A glutamate sits in a loop just past the end of a helix in ArsR, a regulatory protein from Halanaerobium, and three side chains of the starting antibody gather around it. ArsR is our target, and the binder is an Fv, the paired variable domains of a heavy and a light chain.

The target sequence: MTFFTSDKSSKIIEKNSAVLEEEAELLKALAHPVRLTIVKGLLAEEGCNVSEMQQCLDIPQSTLSQHLAKLRDAGILKSERNGLERHYFVVNDKAIKIIKTLSELEYSKEE

The starting design: VH: QVQLVQSGAEVKKPGASVKVSCKAFGYTFTSYNIHWVRQAPGQGLEWVGWILIKTDITNYAQKFQGRVTMTRDTSISTAYMELSRLRSDDTAVYYCARLDSDTKGLDIWGQGTMVTVSS VL: DIQMTQSPSSVSASVGDRVTIACRASESYSPYLNWYQQRPGKAPQLLIYAASNLESGVPSRFSGSGSGTDFTLTINSLQPEDFATYYCQQRDWFTATFGGGTKLEIK

A model of the two together, with the target as the first chain:
């Protein structure tokens, strides 16, 4: 029996609901190849605008905007207006630690 | 003055490992990222990878995947590159270089560390 | 990954000459094209960033141009200190690739 089985999940989830909901939303926001790529790229080169990201990712602007909104709404990214352009920054420490862990596990595996 | 100072030349046998250090002076070490680039004698520049100094996140060229490890010690403003299972074709000068966030170019380079792999 | 083709591999020229060096990328990442100068026995130095912007302290006789996949470095009125090897570098968001280099020699 696991701690989060469906038969008892309402009481256990209810006791921890705020933290679990926040962590679940964070994980959902990261659970996409494009969104993982955006977060990793913005960690490598902070402050990119939408045009720069679109050039690197080669995806439609409307698709990019939807992914950025999901990351912003989950508290992973912050945007700042700088002149006529909007620039994005990774601001979530849990997300940064998740990306670091994924990178370490990837490189510690032999090919 | 802003500079990167690397450890001295190394002579290694095939199968050994080497760890090259790169100490930063004159700037806030955690505000910039470090790239490693090598150059075999008489050859061009070859990118090895980068390390994000603030977060300790790394990315390596596929050729070096599984053999290279990049680390840093922020308390002494020093980055490291370790290359294992050395081969004779790993003989090269190894450079560290700082990525400038405004120009997106490698604006400050270390003096280079010659690593010679011979039997 | 991006592949960079640099041409010519070497060029001989005289002081005062105008020299043009070409660099072609396999894919377009326009804001990330850089040029580096490497004098014999020295570490490379950033010369041009973002295809056309001179790094601080670089003489105005150097210029960069191009976009998409085709880029050039031009040196007007060659000086003795310009005899070196020149590398282009393109980056995608995560990796970097250098061109094969162009050795500029005194004629």

Nothing here is measured in a lab: the structures and the outcomes are all computed predictions. Binder residues are marked heavy or light, and numbering runs sequentially along each chain rather than by an antibody scheme.

The glutamate is target Glu45, met by light Tyr32, Arg91 and Trp93. Elsewhere, the heavy chain's CDR-H2 loop and nearby framework lie against target Leu43 and Ala44 and along a helix carrying target Ile96, Lys100 and Tyr107. Each trial mutates the running best, which at first is the starting design.

In trial 1, the heavy N59L variant shows poorer predicted binding. Heavy Asn59, in CDR-H2, hydrogen bonds to target Tyr107. Leucine is similar in size, but its side chain cannot make that bond, which may explain the loss. The variant has no reliable pose to confirm this, and the asparagine stays.

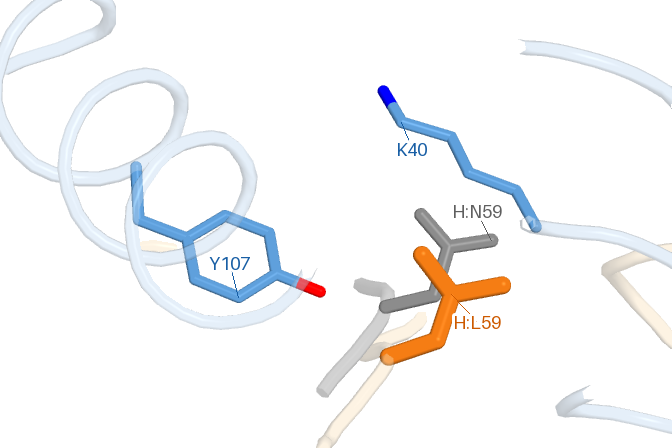
Heavy N59L beside target Lys40 and Tyr107, with the old side chain in gray, the new one in orange and target residues in blue. Only one of the repeated predictions is pictured each time, with dashes for its possible hydrogen bonds; a bond that most other predictions lack is treated as absent in the text.

Trial 2 tries light Y29F; binding to the target holds steady, per the model. Light Tyr29, in CDR-L1, only grazes target Gln55 and Cys56, and phenylalanine still brushes the glutamine. A hydrogen bond from the backbone of heavy Thr58 to target Ser103 also disappears. The tyrosine's hydroxyl seems to contribute little, and the mutation is not kept.

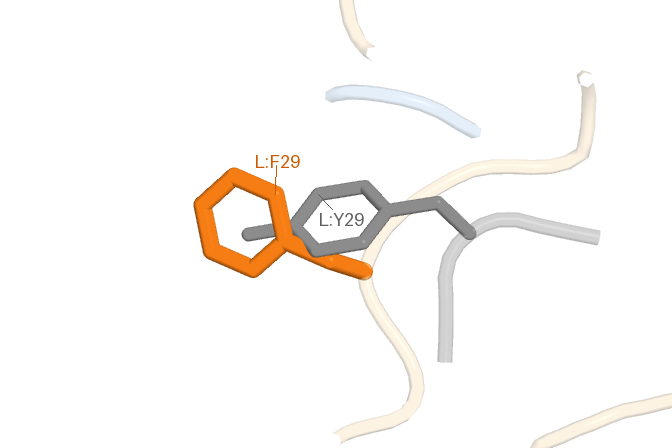
Light Y29F, with the old binder laid onto the new pose and no target residue near enough to draw.

Trial 3 checks heavy K104N in silico, and it looks like a downgrade. Heavy Lys104, in CDR-H3, makes only glancing contact with target Glu45 and Glu46, and the variant cannot be placed with confidence. Opposite charges attract even without close contact, so a shorter, neutral asparagine probably gives up some pull toward this acidic loop.

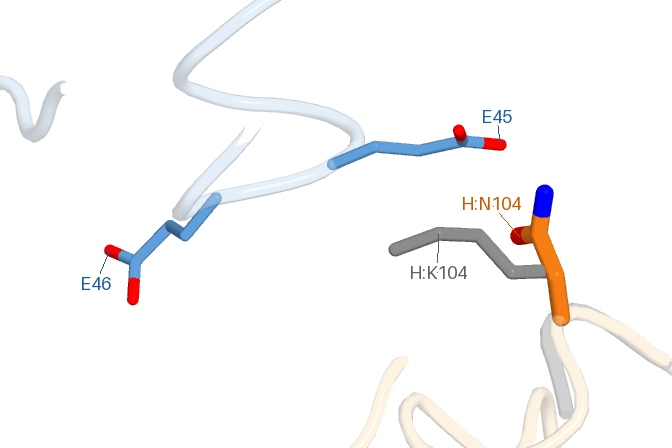
Heavy K104N laid onto the earlier design's pose, near target Glu45 and Glu46.

With heavy T55S and light F94R together in trial 4, the design likely ranks below the running best in predicted binding. Heavy Thr55 rests against target Ile96, while light Phe94, in CDR-L3, lies across target Thr37, Lys40 and Gly41. Serine removes a methyl group from the first contact, and arginine would bring positive charge close to a lysine at the second. Either could hurt, but the mutations come as a pair and give no dependable pose, so neither can be singled out.

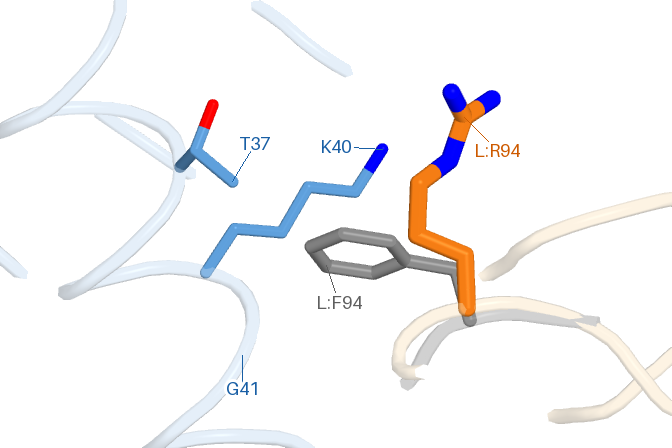
Light F94R laid onto the earlier design's pose, with target Thr37, Lys40 and Gly41.

Upon light W93T in trial 5, the complex is predicted to form less readily. Light Trp93, in CDR-L3, has the broadest footprint in the interface, covering target Ile38, Gly41, Glu45, Cys48, Met53, Cys56 and Leu57. The variant's placement is uncertain, but a small threonine would presumably leave much of this largely nonpolar pocket empty. The starting design remains the running best.

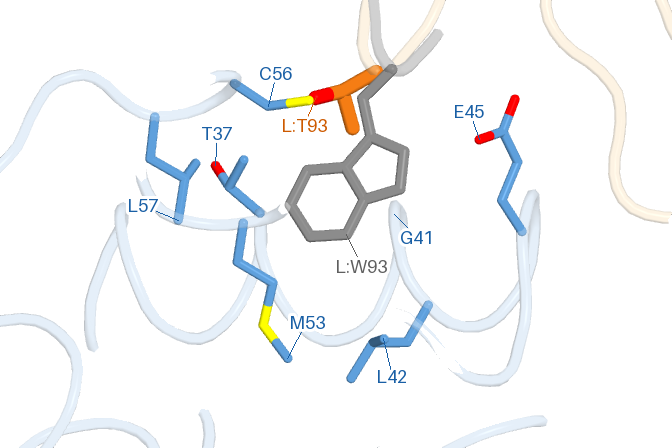
Light W93T laid onto the earlier design's pose, among target residues including Gly41, Met53, Cys56 and Leu57.

In trial 6, modelled binding strength for the variant with heavy L52I and heavy K104R seems higher than for the running best. Heavy Ile52 sits against target Leu43 and Ala44, just as the leucine does. The visible change is at heavy 104, where the lysine's faint contacts give way to salt bridges with target Glu45 and Glu52 and a hydrogen bond to the backbone of target Glu46. Meanwhile, light Tyr32 loses its hydrogen bond to target Glu45.

Arginine ends in a flat, charged group that can donate hydrogen bonds in several directions, which suits a cluster of acceptors. That makes it the likelier source of the gain, although this trial does not separate the two mutations. Both are carried forward.

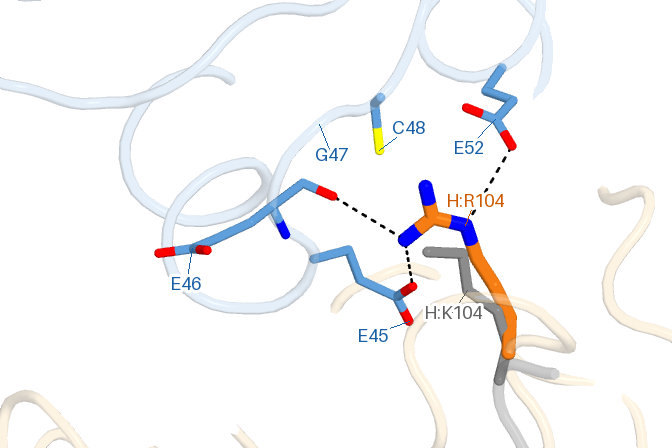
Heavy K104R with target Glu45, Glu46, Gly47, Cys48 and Glu52.

In trial 7, the light Y29V variant shows essentially unchanged predicted binding. In the running best, light Tyr29 now leans on target Cys56, whereas valine just skims target Gln55. Heavy Gln65 also loses a contact with target Glu110. Neither lost contact appears to be worth much, and with nothing gained the tyrosine stays.

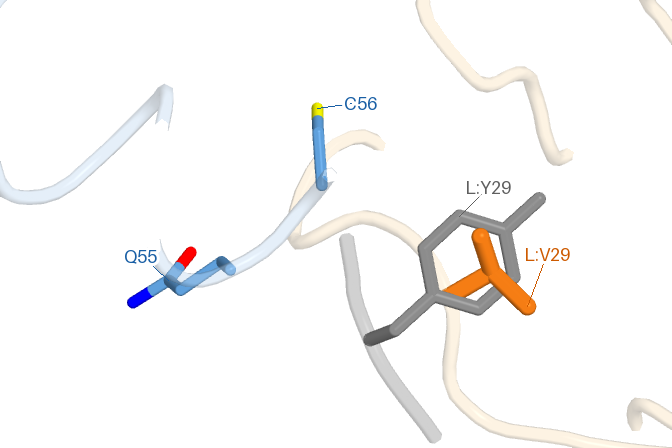
Light Y29V near target Gln55 and Cys56.

Trial 8 tries heavy R104S; binding drops sharply, per the model. Serine has neither the reach nor the charge to replace the arginine's salt bridges to target Glu45 and Glu52, and the bond to the backbone of target Glu46 is probably lost too, though no trustworthy pose emerges. Because heavy Ile52 is still present, this trial shows that the arginine matters in its own right.

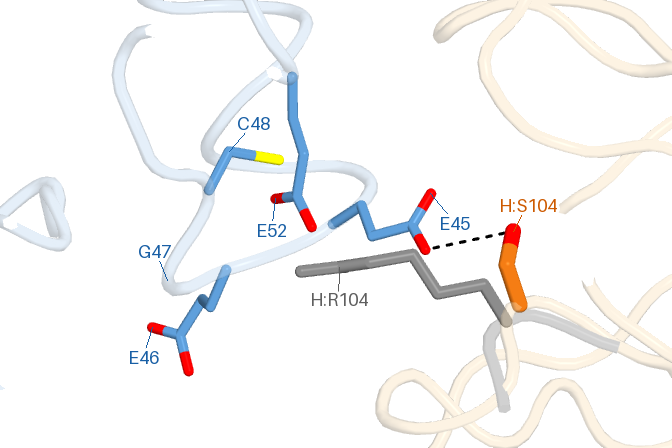
Heavy R104S beside target Glu45, Glu46 and Glu52.

Checked in silico in trial 9, heavy N33D looks like a step down. Heavy Asn33, in CDR-H1, hydrogen bonds to the backbone of target Ala44, while aspartate hardly reaches that residue. An amide can donate a hydrogen to a backbone carbonyl and a charged carboxylate cannot, which plausibly accounts for the result. Other contacts shift as well: light Trp93 gains a hydrogen bond to the backbone of target Gly41, but heavy Tyr60 loses its backbone bond to target Tyr107, and heavy Gln65 parts from target Glu110.

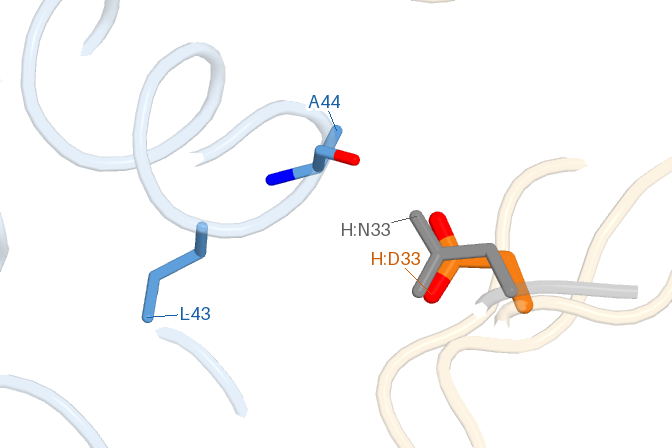
Heavy N33D next to target Leu43 and Ala44.

With heavy D56E in trial 10, the design likely ranks alongside the running best in computed binding. Heavy Asp56, in CDR-H2, both presses against target Lys100 and forms a salt bridge with it. The longer glutamate keeps the bridge but loses the packing, and the backbone of heavy Thr55 picks up a hydrogen bond to the same lysine. Either acid seems to serve, and the aspartate is retained.

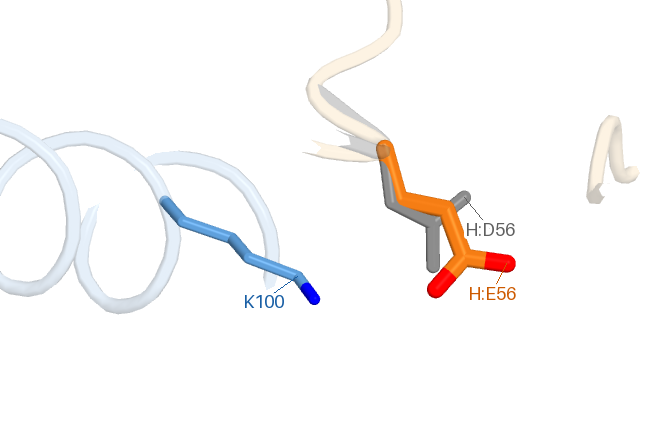
Heavy D56E with target Lys100.

Upon heavy I57E and heavy R104Y in trial 11, the complex is expected to form far less readily. Heavy Ile57 lies against target Lys100, and heavy Arg104 bridges target Glu45 and Glu52. No reliable pose shows what replaces these contacts. Glutamate might pair with the lysine but sacrifices nonpolar surface, while tyrosine offers bulk without positive charge. Given trial 8, losing the arginine could be enough to explain the fall, so the effect of heavy I57E remains unknown.

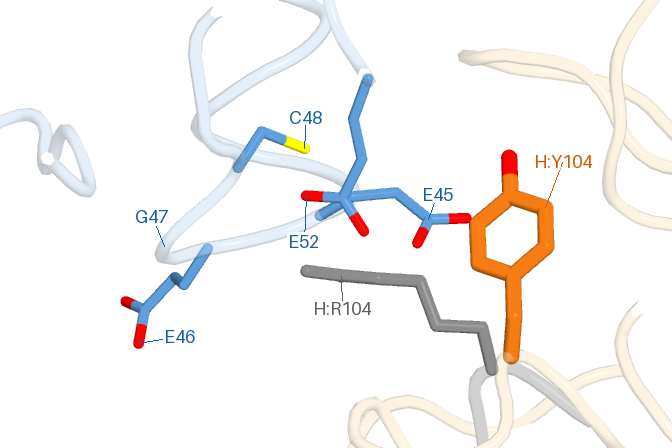
Heavy R104Y laid onto the earlier design's pose, near target Glu45, Glu46 and Glu52.

In trial 12, predicted binding strength for the heavy T58I variant seems higher than for the running best. At this stage heavy Thr58, in CDR-H2, hydrogen bonds through its backbone to target Tyr107. With isoleucine, the backbone bond goes to target Ser103 instead, and the residue packs against the tyrosine. Both side chains branch at the beta carbon, but isoleucine is larger and wholly nonpolar, probably a better partner for an aromatic ring. The mutation is carried forward.

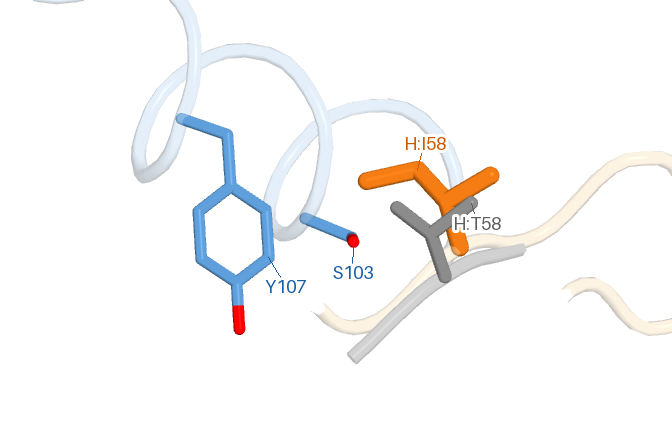
Heavy T58I beside target Ser103 and Tyr107.

In trial 13, the light W93H variant shows much poorer predicted binding. The tryptophan occupies the pocket described in trial 5 and now touches target Thr37 as well; the histidine variant has no clear placement. Histidine is aromatic, but smaller and more polar. Taken with the threonine result, this suggests that the pocket needs a large nonpolar surface and that a ring alone is not enough.

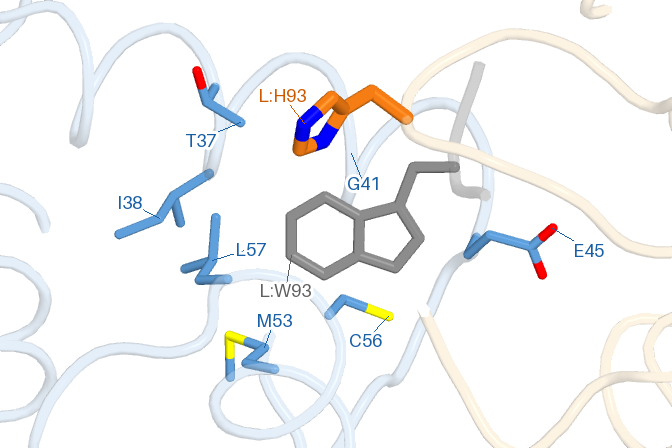
Light W93H laid onto the earlier design's pose, among target residues including Ile38, Gly41, Met53 and Leu57.

Trial 14 tries heavy T55H; binding rises, per the model. Threonine and histidine both rest against target Ile96, and a salt bridge between heavy Lys54 and target Glu46 is lost. The ring may cover the isoleucine more fully, but the contacts do not really explain the gain. Heavy His55 joins the running best.

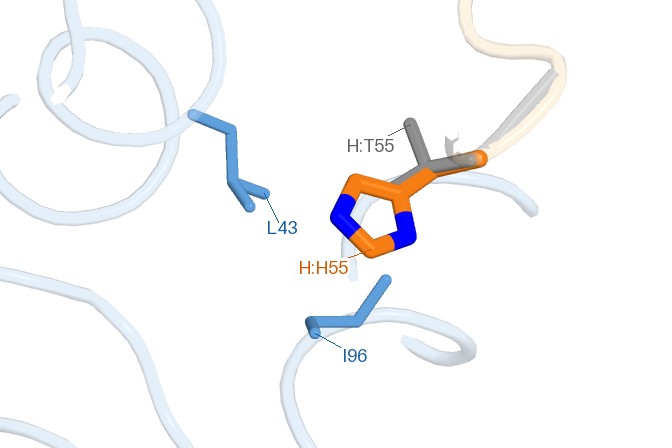
Heavy T55H with target Leu43 and Ile96.

Trial 15 checks heavy I58T with light P31S in silico, and the pair looks like a downgrade. Back at heavy 58, threonine makes backbone hydrogen bonds to target Ser103 and Tyr107 but no longer packs against the tyrosine. In CDR-L1, light Pro31 nestles against target Gln55 and Cys56, whereas serine hydrogen bonds to the glutamine. Both mutations trade packing for polar bonds, which often gain little because water can supply them too. Undoing trial 12 may account for the loss, so the serine cannot be judged alone. Neither mutation is kept.

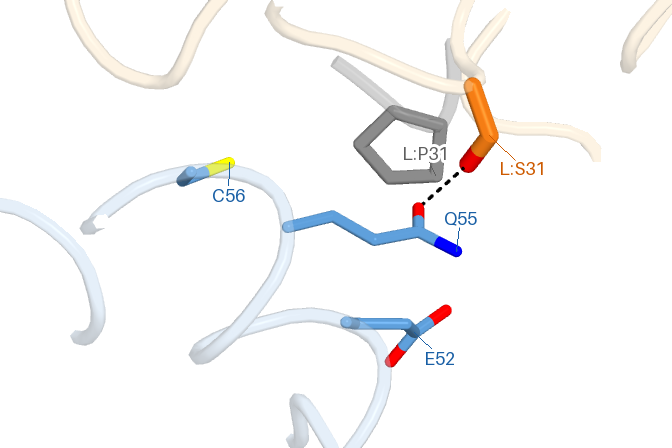
Light P31S near target Glu52, Gln55 and Cys56.

With light Y32R in trial 16, the design likely ranks above the running best in predicted binding. Light Tyr32, in CDR-L1, lies against target Glu45 and hydrogen bonds to target Glu52. Arginine instead forms a salt bridge with target Glu45 and stretches along target Gln55 and Cys56. Nearby, light Asp92 gains a contact with that cysteine as light Pro31 loses one, and light Trp93 adds a hydrogen bond to the backbone of target Gly41. The acidic patch apparently has room for another positive charge, though the rearranged neighbors may also help. The mutation is kept.

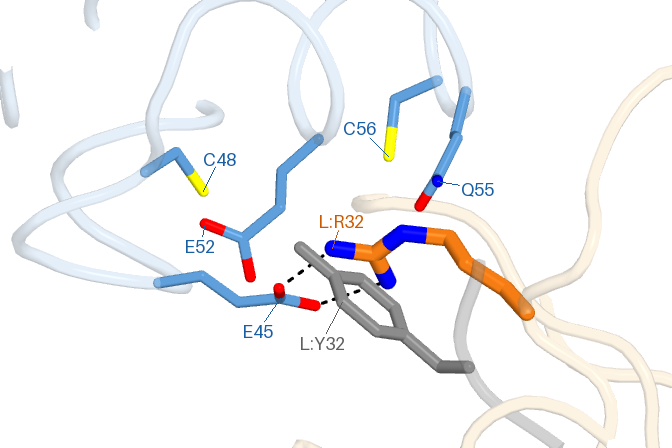
Light Y32R with target Glu45, Cys48, Glu52, Gln55 and Cys56.

Upon light Y29A in trial 17, the modelled complex forms about as readily. Light Tyr29 only brushes target Gln55, and alanine makes no consistent contact. Phenylalanine, valine and alanine all leave the prediction about level, so this side chain probably contributes little to the interface. The running best is unchanged.

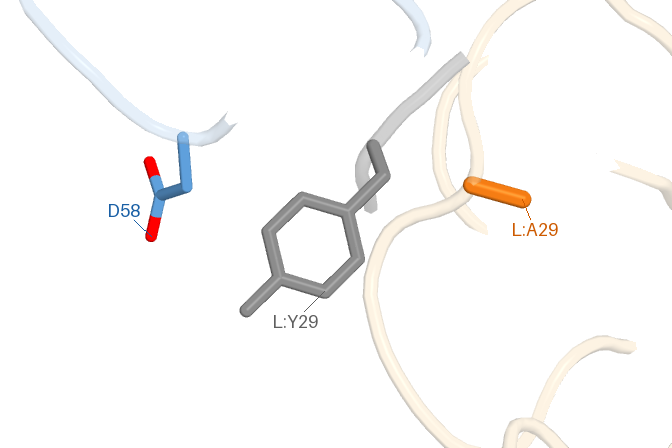
Light Y29A with target Asp58.

The best design overall is the one from trial 16, carrying heavy L52I, T55H, T58I and K104R together with light Y32R. Its predicted binding is far better than that of the starting design, and its interface is modelled with confidence.

The final design: VH: QVQLVQSGAEVKKPGASVKVSCKAFGYTFTSYNIHWVRQAPGQGLEWVGWIIIKHDIINYAQKFQGRVTMTRDTSISTAYMELSRLRSDDTAVYYCARLDSDTRGLDIWGQGTMVTVSS VL: DIQMTQSPSSVSASVGDRVTIACRASESYSPRLNWYQQRPGKAPQLLIYAASNLESGVPSRFSGSGSGTDFTLTINSLQPEDFATYYCQQRDWFTATFGGGTKLEIK

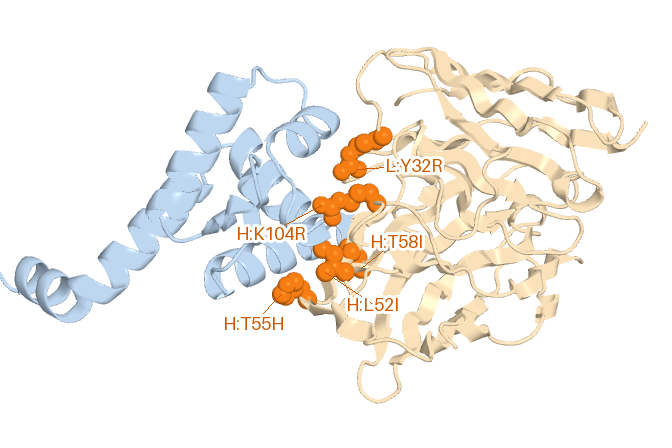
The whole final complex, with the target in pale blue, the binder in pale orange and the side chains that differ from the start as orange spheres.

For this target, the predictions favor positive charge around target Glu45 and Glu52, supplied by arginines at heavy 104 and light 32 alongside the untested light Arg91. Next to that cluster they favor tryptophan at light 93, filling the pocket lined by target Ile38, Met53 and Leu57. Along the helix met by CDR-H2, they prefer histidine at heavy 55 against target Ile96 and isoleucine at heavy 58 against target Tyr107, and accept either acid at heavy 56 opposite target Lys100. They also favor keeping the hydrogen-bonding asparagines at heavy 33 and heavy 59, while light 29 tolerates side chains both large and small.

The changes to avoid, by the same predictions, are a neutral residue at heavy 104, a smaller and more polar one at light 93, an acid at heavy 33 and a nonpolar replacement at heavy 59.